# Shaping a minibinder against a MazF family protein

A lysine projects from one strand of the target, a MazF family transcriptional regulator, offering a charged tip for salt bridges and a long hydrocarbon stem for packing. Our 73-residue helical minibinder covers this lysine and the neighbouring strands and loops, mainly with its third and fourth helices.

Target sequence: MTRSGTVFESGDIVLVPFPFTNMSQTKLRPVFILSNRTYNRSSSDFVCCGITSNLSNKDHSVLLDLKDMKEGTIPKKSRIKFNKIFTLEKTLIIKKVGSVNSKILKSVKSSLFLLLG

Starting binder: METFNELMKAAKENYSEFSPKGQELFERFEKSGSDDDAYLFYWELRPSDGESKFPEIERLLVEVIIELIKANQ

In silico complex, binder last:
């Protein structure tokens, strides 16, 4: 699937390289796309937040279970850290992992809205 | 590809040290050869925090995943 022909949506999970500066030390990390389809279509970047497999810190996060994936899969329970927001260039997206169901997407959006006040 | 062969050798040599889920995902990747299964295996091997237990395997996996994705484009 080419990145130039793909329109990402809120709730998509994609893999990106991190840190971005050294290929011999590059790791692939999943990120949760927050920005909507309209933004993602017209911009060179996208807004996202981190995903962690560390379940011990529940602060400012939504639990993501394997059954919560509408498309694709994840190997283990993780947390969507909706307070760890950043912007990345779309060209960094290596692949789409999948997307979460509407219940998880709504939970992330409502929790983020409360965070923002 | 040479990176793939290096990865498979290293993974087989360390197989007994993988978690049960890691072993399952390695075998799934070995059978399919797909980038989807490669990233699932990689995601399982990554530590939640702290230092990697399999840094060379992780490095090889990153290269193989990227190569497999490029081959499918």
């Amino acid at each position: 699937m080419t990145r130039s022909g793909t329109v990402f949506e809120s709730g998509d999970i994609v893999l990106v390289p991190f840190p971005f500066t050294n290929m011999s030390q590059t790791k692939l990390r999943p990120v949760f796309i927050l920005s909507n389809r309209t933004y993602n279509r017209s911009s060179s970047d996208f807004v996202c937040c981190g995903i962690t497999s560390n379940l011990s810190n529940k602060d400012h996060s939504v639990l993501l279970d394997l059954k919560d994936m509408k498309e694709g899969t994840i190997p283990k329970k993780s947390r969507i850290k909706f307070n760890k927001i950043f912007t990345l260039e779309k060209t960094l997206i290596i692949k789409k992992v999948g997307s979460v169901n509407s219940k998880i997407l709504k939970s992330v959006k409502s929790s983020l809205f409360l965070l923002l006040g | 590809m040479e990176t793939f062969n290096e990865l498979m050798k290293a993974a087989k040599e360390n197989y007994s040290e993988f978690s049960p889920k890691g072993q399952e995902l390695f075998e799934r990747f070995e059978k399919s050869g797909s980038d989807d299964d490669a990233y699932l295996f990689y995601w399982e091997l990554r530590p939640s925090d702290g230092e990697s237990k399999f840094p060379e395997i992780e490095r090889l996996l990153v290269e193989v995943i990227i190569e497999l994705i490029k081959a499918n484009q």

All structures and binding changes here are computed predictions, not measurements. Each design mutates the baseline, meaning the best binder so far, and is compared with it.

## 1. Isoleucine 69 to valine

The binder's Ile69, on helix 4, rests against the target's Ile94 and Lys95. The change to valine is predicted to help binding, and it enters the baseline. Val69 keeps the same partners, while the binder's Asp49 gains a hydrogen bond to target Asn54. The local contacts do not explain the gain.

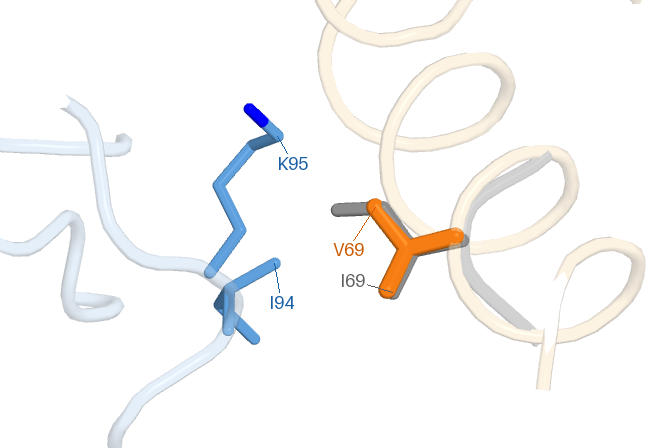
Isoleucine 69 to valine, with the old side chain gray, the new one orange, and target Ile94 and Lys95 blue. Each close-up shows one of several predicted models, with close polar atoms joined by dashes; the text follows the consensus of the predictions, so the two can differ.

## 2. Tyrosine 42 to phenylalanine, serine 48 to asparagine

The binder's Tyr42, on helix 3, lies against target Leu28 and hydrogen-bonds to its backbone. Ser48, in the following loop, touches target Ser53 and Asn54. Introducing these mutations lowers predicted affinity, so the baseline stays.

Phe42 keeps the packing but has no hydroxyl for the hydrogen bond, and Asn48 touches only Ser53. The missing bond is a plausible cause, though either mutation could be responsible.

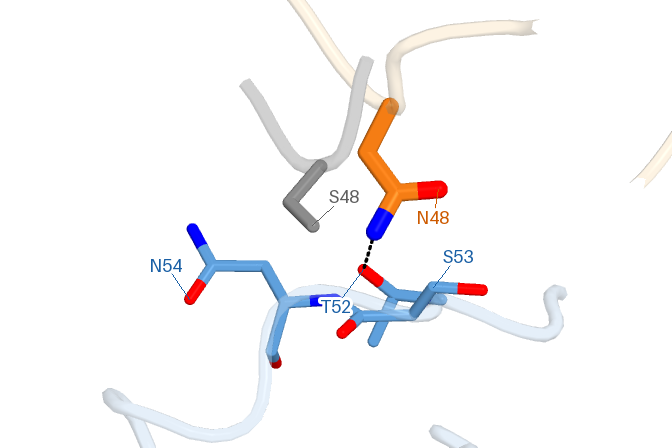
Serine 48 to asparagine, beside target Thr52, Ser53 and Asn54.

## 3. Aspartate 35 to alanine, aspartate 36 to histidine

Both aspartates sit on the binder's helix 3 and form salt bridges with target Lys95. If these mutations are introduced, the computed verdict for binding is severe impairment. The variant cannot be placed reliably on the target. Removing the negative charge around Lys95 probably costs the binder an anchor.

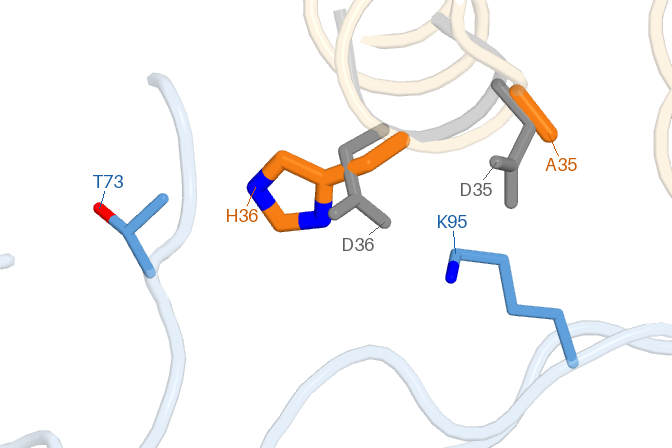
Aspartate 35 to alanine and aspartate 36 to histidine, with target Thr73 and Lys95.

## 4. Glutamate 44 to tryptophan, valine 62 to histidine

The binder's Glu44, on helix 3, hydrogen-bonds through its backbone to target Lys76, and its Val62, on helix 4, touches target Thr26 and Leu28. This variant is expected to bind less tightly than the baseline.

Trp44 keeps the backbone bond, while His62 retains only Leu28. Elsewhere, the binder loses Asp35's salt bridge to target Lys95 and Tyr39's hydrogen bond to the backbone of target Thr73. The bulkier side chains may shift helix 3.

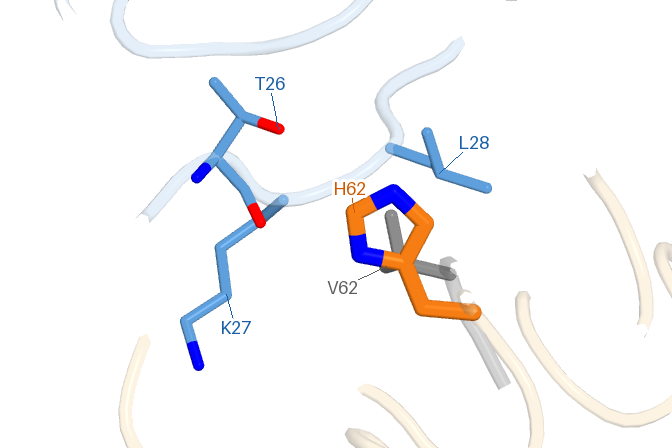
Valine 62 to histidine, near target Thr26, Lys27 and Leu28.

## 5. Leucine 40 to asparagine, valine 69 to glutamate

The binder's Leu40, on helix 3, nestles against the target loop of Thr73, Ile74 and Pro75, while its Val69 meets target Ile94 and Lys95. The paired change hurts predicted binding.

Glu69 adds a salt bridge to Lys95, but Asn40 only grazes the loop, and the binder's Tyr39 and Trp43 lose hydrogen bonds. Lost nonpolar packing may outweigh the new charge pair.

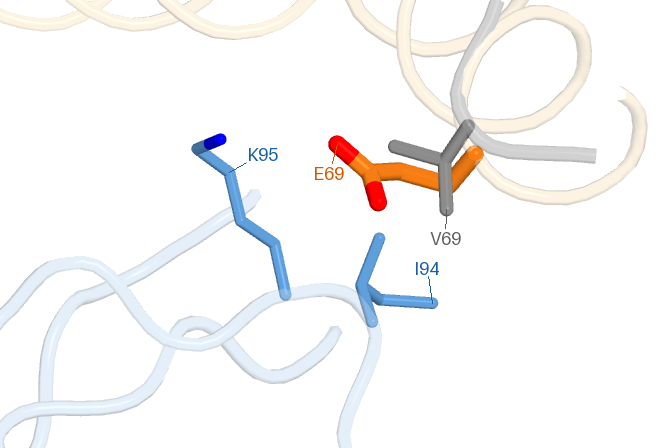
Valine 69 to glutamate, beside target Ile94 and Lys95.

## 6. Aspartate 36 to tyrosine, leucine 40 to valine

The binder's Asp36 pairs with target Lys95, and its Leu40 spans target Thr73 to Pro75. Introducing these mutations lowers modelled affinity.

Tyr36 trades the salt bridge for contact with Thr73, the shorter Val40 reaches only Pro75, and hydrogen bonds disappear elsewhere. Lost charge, shorter reach or both could account for the decline.

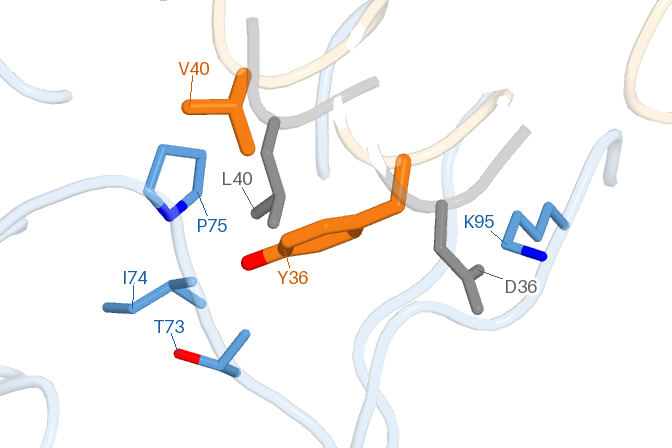
Aspartate 36 to tyrosine and leucine 40 to valine, with target Thr73, Ile74, Pro75 and Lys95.

## 7. Tryptophan 43 to methionine

The binder's Trp43, on helix 3, contacts target Pro30, Ile74 and Pro75 and hydrogen-bonds to Ser53. If methionine is introduced, the predicted verdict is essentially no change, and the baseline keeps tryptophan.

Met43 touches only Pro75, and neighbouring contacts are lost. The binder's Arg46 gains a hydrogen bond to the backbone of target Leu28, which may compensate. A residue with broad contacts is not necessarily indispensable.

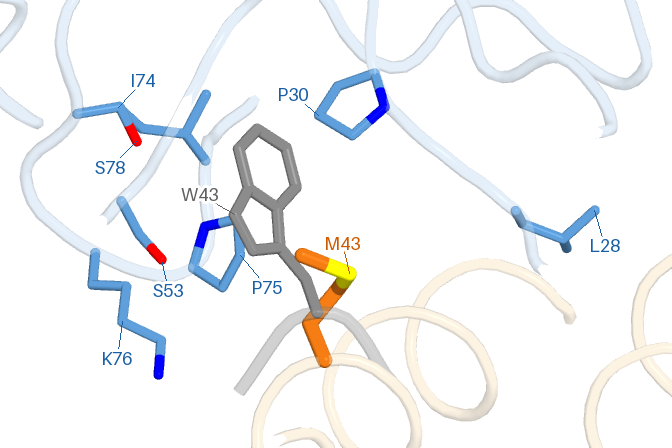
Tryptophan 43 to methionine, among target residues including Pro30, Ser53, Ile74 and Pro75.

## 8. Glutamate 58 to tyrosine

The binder's Glu58, on helix 4, makes no lasting contact with the target. The tyrosine variant is expected to bind less tightly than the baseline. Tyr58 finds no stable partner either, and the binder's Tyr39 loses its bond to target Thr73. The effect seems indirect, and the contacts leave its cause unclear.

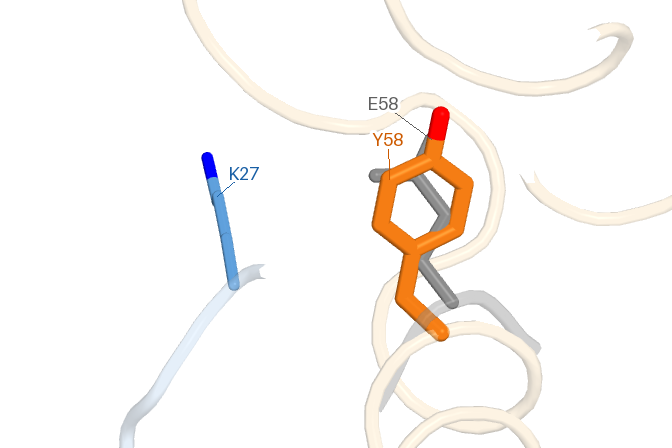
Glutamate 58 to tyrosine, with target Lys27.

## 9. Serine 48 to glutamate

The binder's Ser48 lies against the target loop at Ser53 and Asn54. The change to glutamate is about neutral for predicted binding and is not kept.

Glu48 hydrogen-bonds to target Thr52 and the backbone of Ser53, but the binder's Glu44 loses its backbone bond to target Lys76. These gains and losses may cancel.

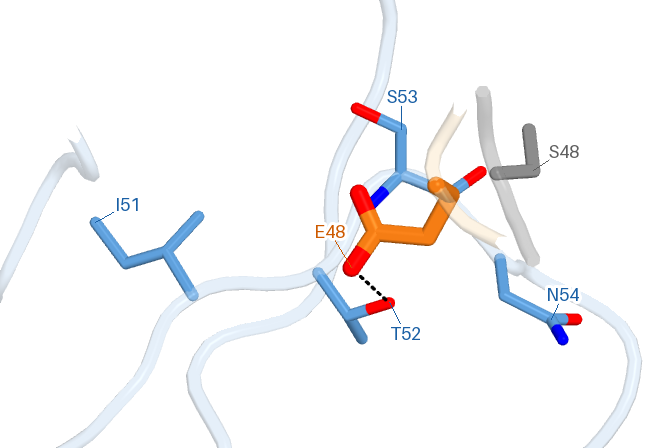
Serine 48 to glutamate, beside target Ile51 through Asn54.

## 10. Leucine 25 to isoleucine, tyrosine 39 to glutamine

The binder's Leu25, on helix 2, just brushes target Pro75. Its Tyr39, on helix 3, covers target Leu15, Lys95 and Val97 and bonds to the Thr73 backbone. Introducing these mutations raises predicted affinity, and both join the baseline.

Ile25 now sits against Pro75, while Gln39 keeps only Lys95 and Val97. Closer packing at 25 or less bulk at 39 could explain the gain, but this design cannot separate them.

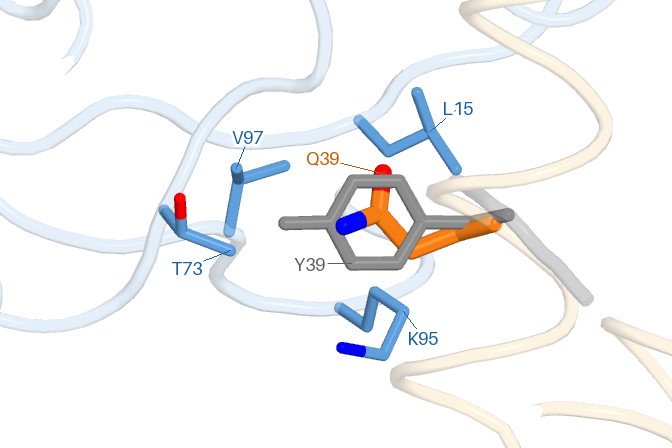
Tyrosine 39 to glutamine, with target Leu15, Thr73, Lys95 and Val97.

## 11. Glutamine 39 to valine

The binder's Gln39 touches target Lys95 and Val97. If valine is introduced, the computed verdict is improvement, so the mutation is carried forward.

Val39 contacts target Leu15 and Lys95. A compact hydrophobic side chain probably suits the leucine and the lysine's stem better than a polar amide, which is costly to remove from water.

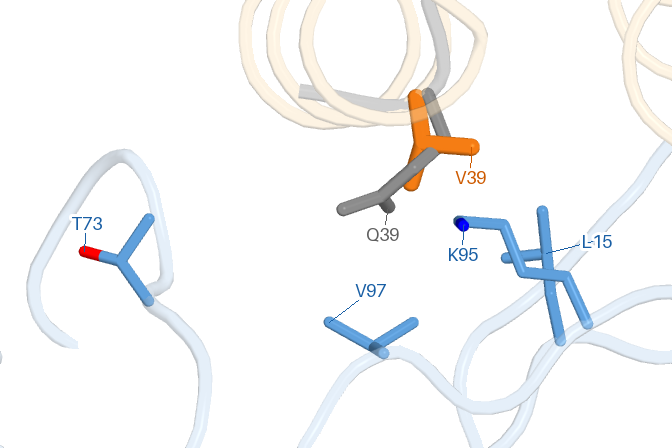
Glutamine 39 to valine, with target Leu15, Thr73, Lys95 and Val97.

## 12. Glutamate 44 to phenylalanine, serine 48 to aspartate

The binder's Glu44 touches target Pro75 and bonds through its backbone to Lys76, while its Ser48 touches target Asn54. This variant is expected to bind more tightly than the baseline, and replaces it.

Phe44 keeps the same contacts. Asp48 hydrogen-bonds to target Thr52 and the backbone of Ser53 and Asn54. Its short carboxylate may fit this loop better than glutamate does, although Phe44 could also contribute.

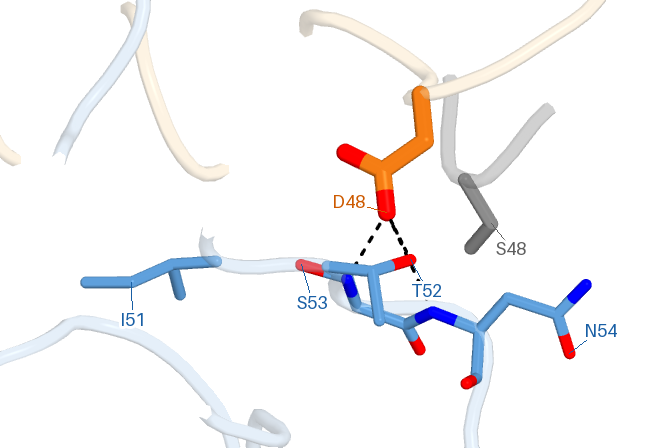
Serine 48 to aspartate, beside target Ile51 through Asn54.

## 13. Valine 62 to asparagine

The binder's Val62 leans on target Leu28. The change to asparagine is predicted to hurt binding. Asn62 still touches Leu28 and adds a hydrogen bond to the backbone of target Thr26. That bond probably fails to repay the cost of placing a polar group against leucine.

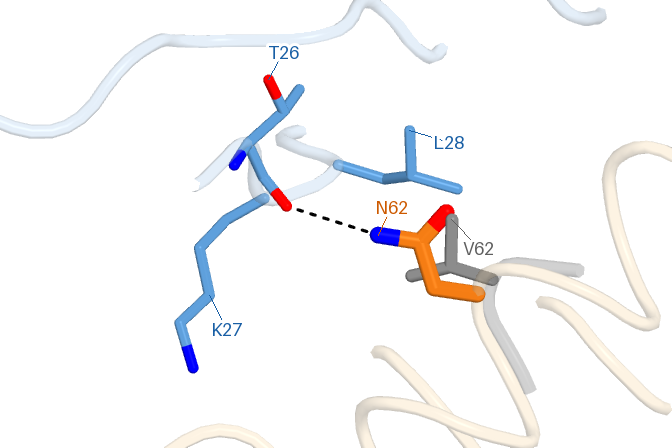
Valine 62 to asparagine, near target Thr26, Lys27 and Leu28.

## 14. Aspartate 35 to tyrosine, aspartate 48 to lysine

The binder's Asp35 forms a salt bridge with target Lys95, and its Asp48 bonds to the target loop from Thr52 to Asn54. Introducing these mutations sharply lowers predicted affinity.

No trustworthy bound arrangement emerges. Tyrosine cannot form the salt bridge, and lysine's amine cannot accept the loop's hydrogen bonds, so separate anchors may fail together.

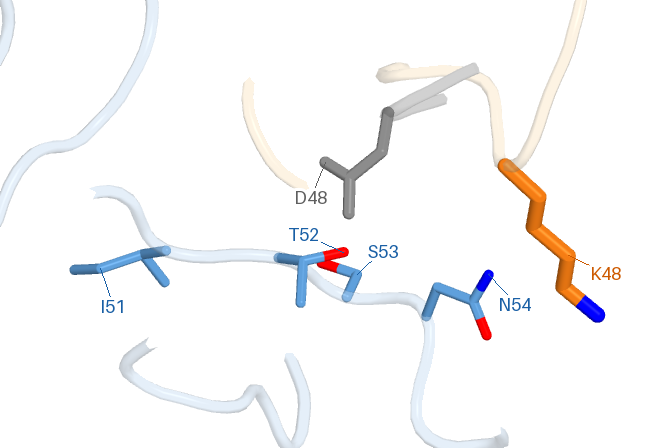
Aspartate 48 to lysine, overlaid on the baseline's pose beside target Ile51 through Asn54.

## 15. Arginine 28 to alanine, glutamate 58 to proline

Neither the binder's Arg28, on helix 2, nor its Glu58 consistently touches the target. If these mutations are introduced, the modelled verdict is severe impairment.

The binder's placement becomes uncertain, so contacts offer no explanation. Proline may disrupt helix 4, and losing the arginine might also unsettle the fold.

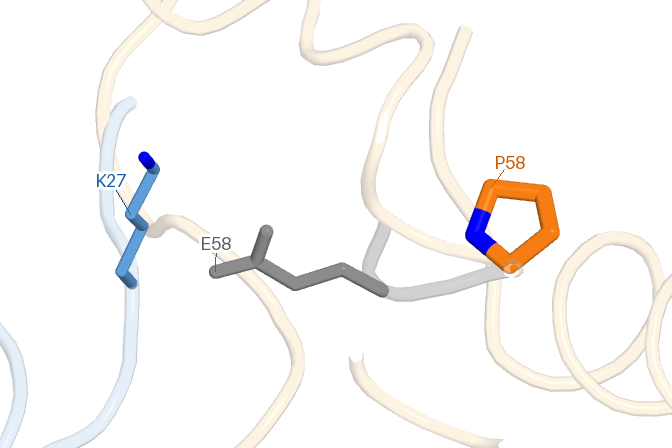
Glutamate 58 to proline, overlaid on the baseline's pose with target Lys27.

## 16. Tryptophan 43 to isoleucine, valine 62 to leucine

The binder's Trp43 now spans target Ile13, Pro30, Ile74, Pro75 and Val97, and its Val62 meets target Leu28. This variant is expected to bind less tightly than the baseline.

Ile43 reaches target Leu15, Pro75 and Val97, and Leu62 adds target Lys27. Methionine's earlier tolerance at 43 argues against size alone, so isoleucine's branched shape or crowding at 62 may be responsible.

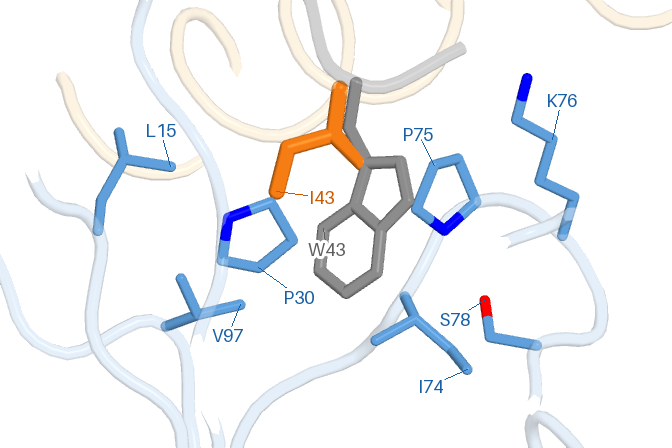
Tryptophan 43 to isoleucine, among target residues including Leu15, Pro30, Pro75 and Val97.

## 17. Valine 39 to arginine

The binder's Val39 sits against target Leu15 and Lys95. The change to arginine greatly hurts predicted binding, leaving no dependable model of the complex. A long, positive side chain probably fits this nonpolar patch poorly and repels Lys95.

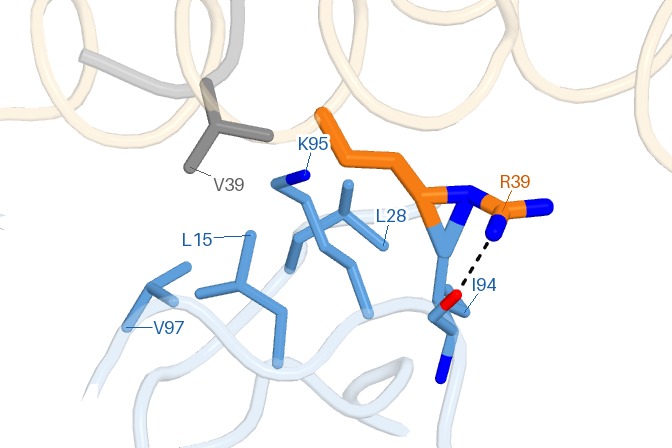
Valine 39 to arginine, overlaid on the baseline's pose near target Leu15, Lys95 and Val97.

## What this target wants from a binder

Design 12 is the best overall, with a confidently modelled interface and far better predicted binding than the start. It carries the new residues Ile25, Val39, Phe44, Asp48 and Val69.

Final binder: METFNELMKAAKENYSEFSPKGQEIFERFEKSGSDDDAVLFYWFLRPDDGESKFPEIERLLVEVIIELVKANQ

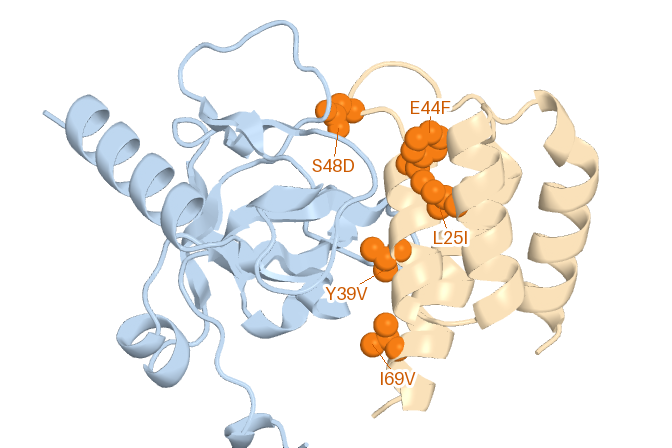
The final complex, with the target pale blue, the binder pale orange and side chains that differ from the start as orange spheres.

The predictions favor an interface centred on the binder's helix 3, with acidic residues at 35 and 36 facing target Lys95 and a compact hydrophobic residue at 39. Nonpolar side chains at binder positions 25, 40, 43 and 44 gather around target Pro75, though their separate contributions are unresolved.

Around target Leu28, the favored binder offers Tyr42 for a backbone hydrogen bond and Val62 and Ile65 for packing. Valine is preferred to isoleucine at 69, and aspartate at 48 appears to suit the target loop from Thr52 to Asn54.

The predictions disfavor positive charge at 39, polar replacements at 40 or 62, removal of the interface aspartates, and tyrosine or proline at 58, although several of these cautions rest on paired mutations. An added hydrogen bond or salt bridge does not by itself ensure better predicted binding.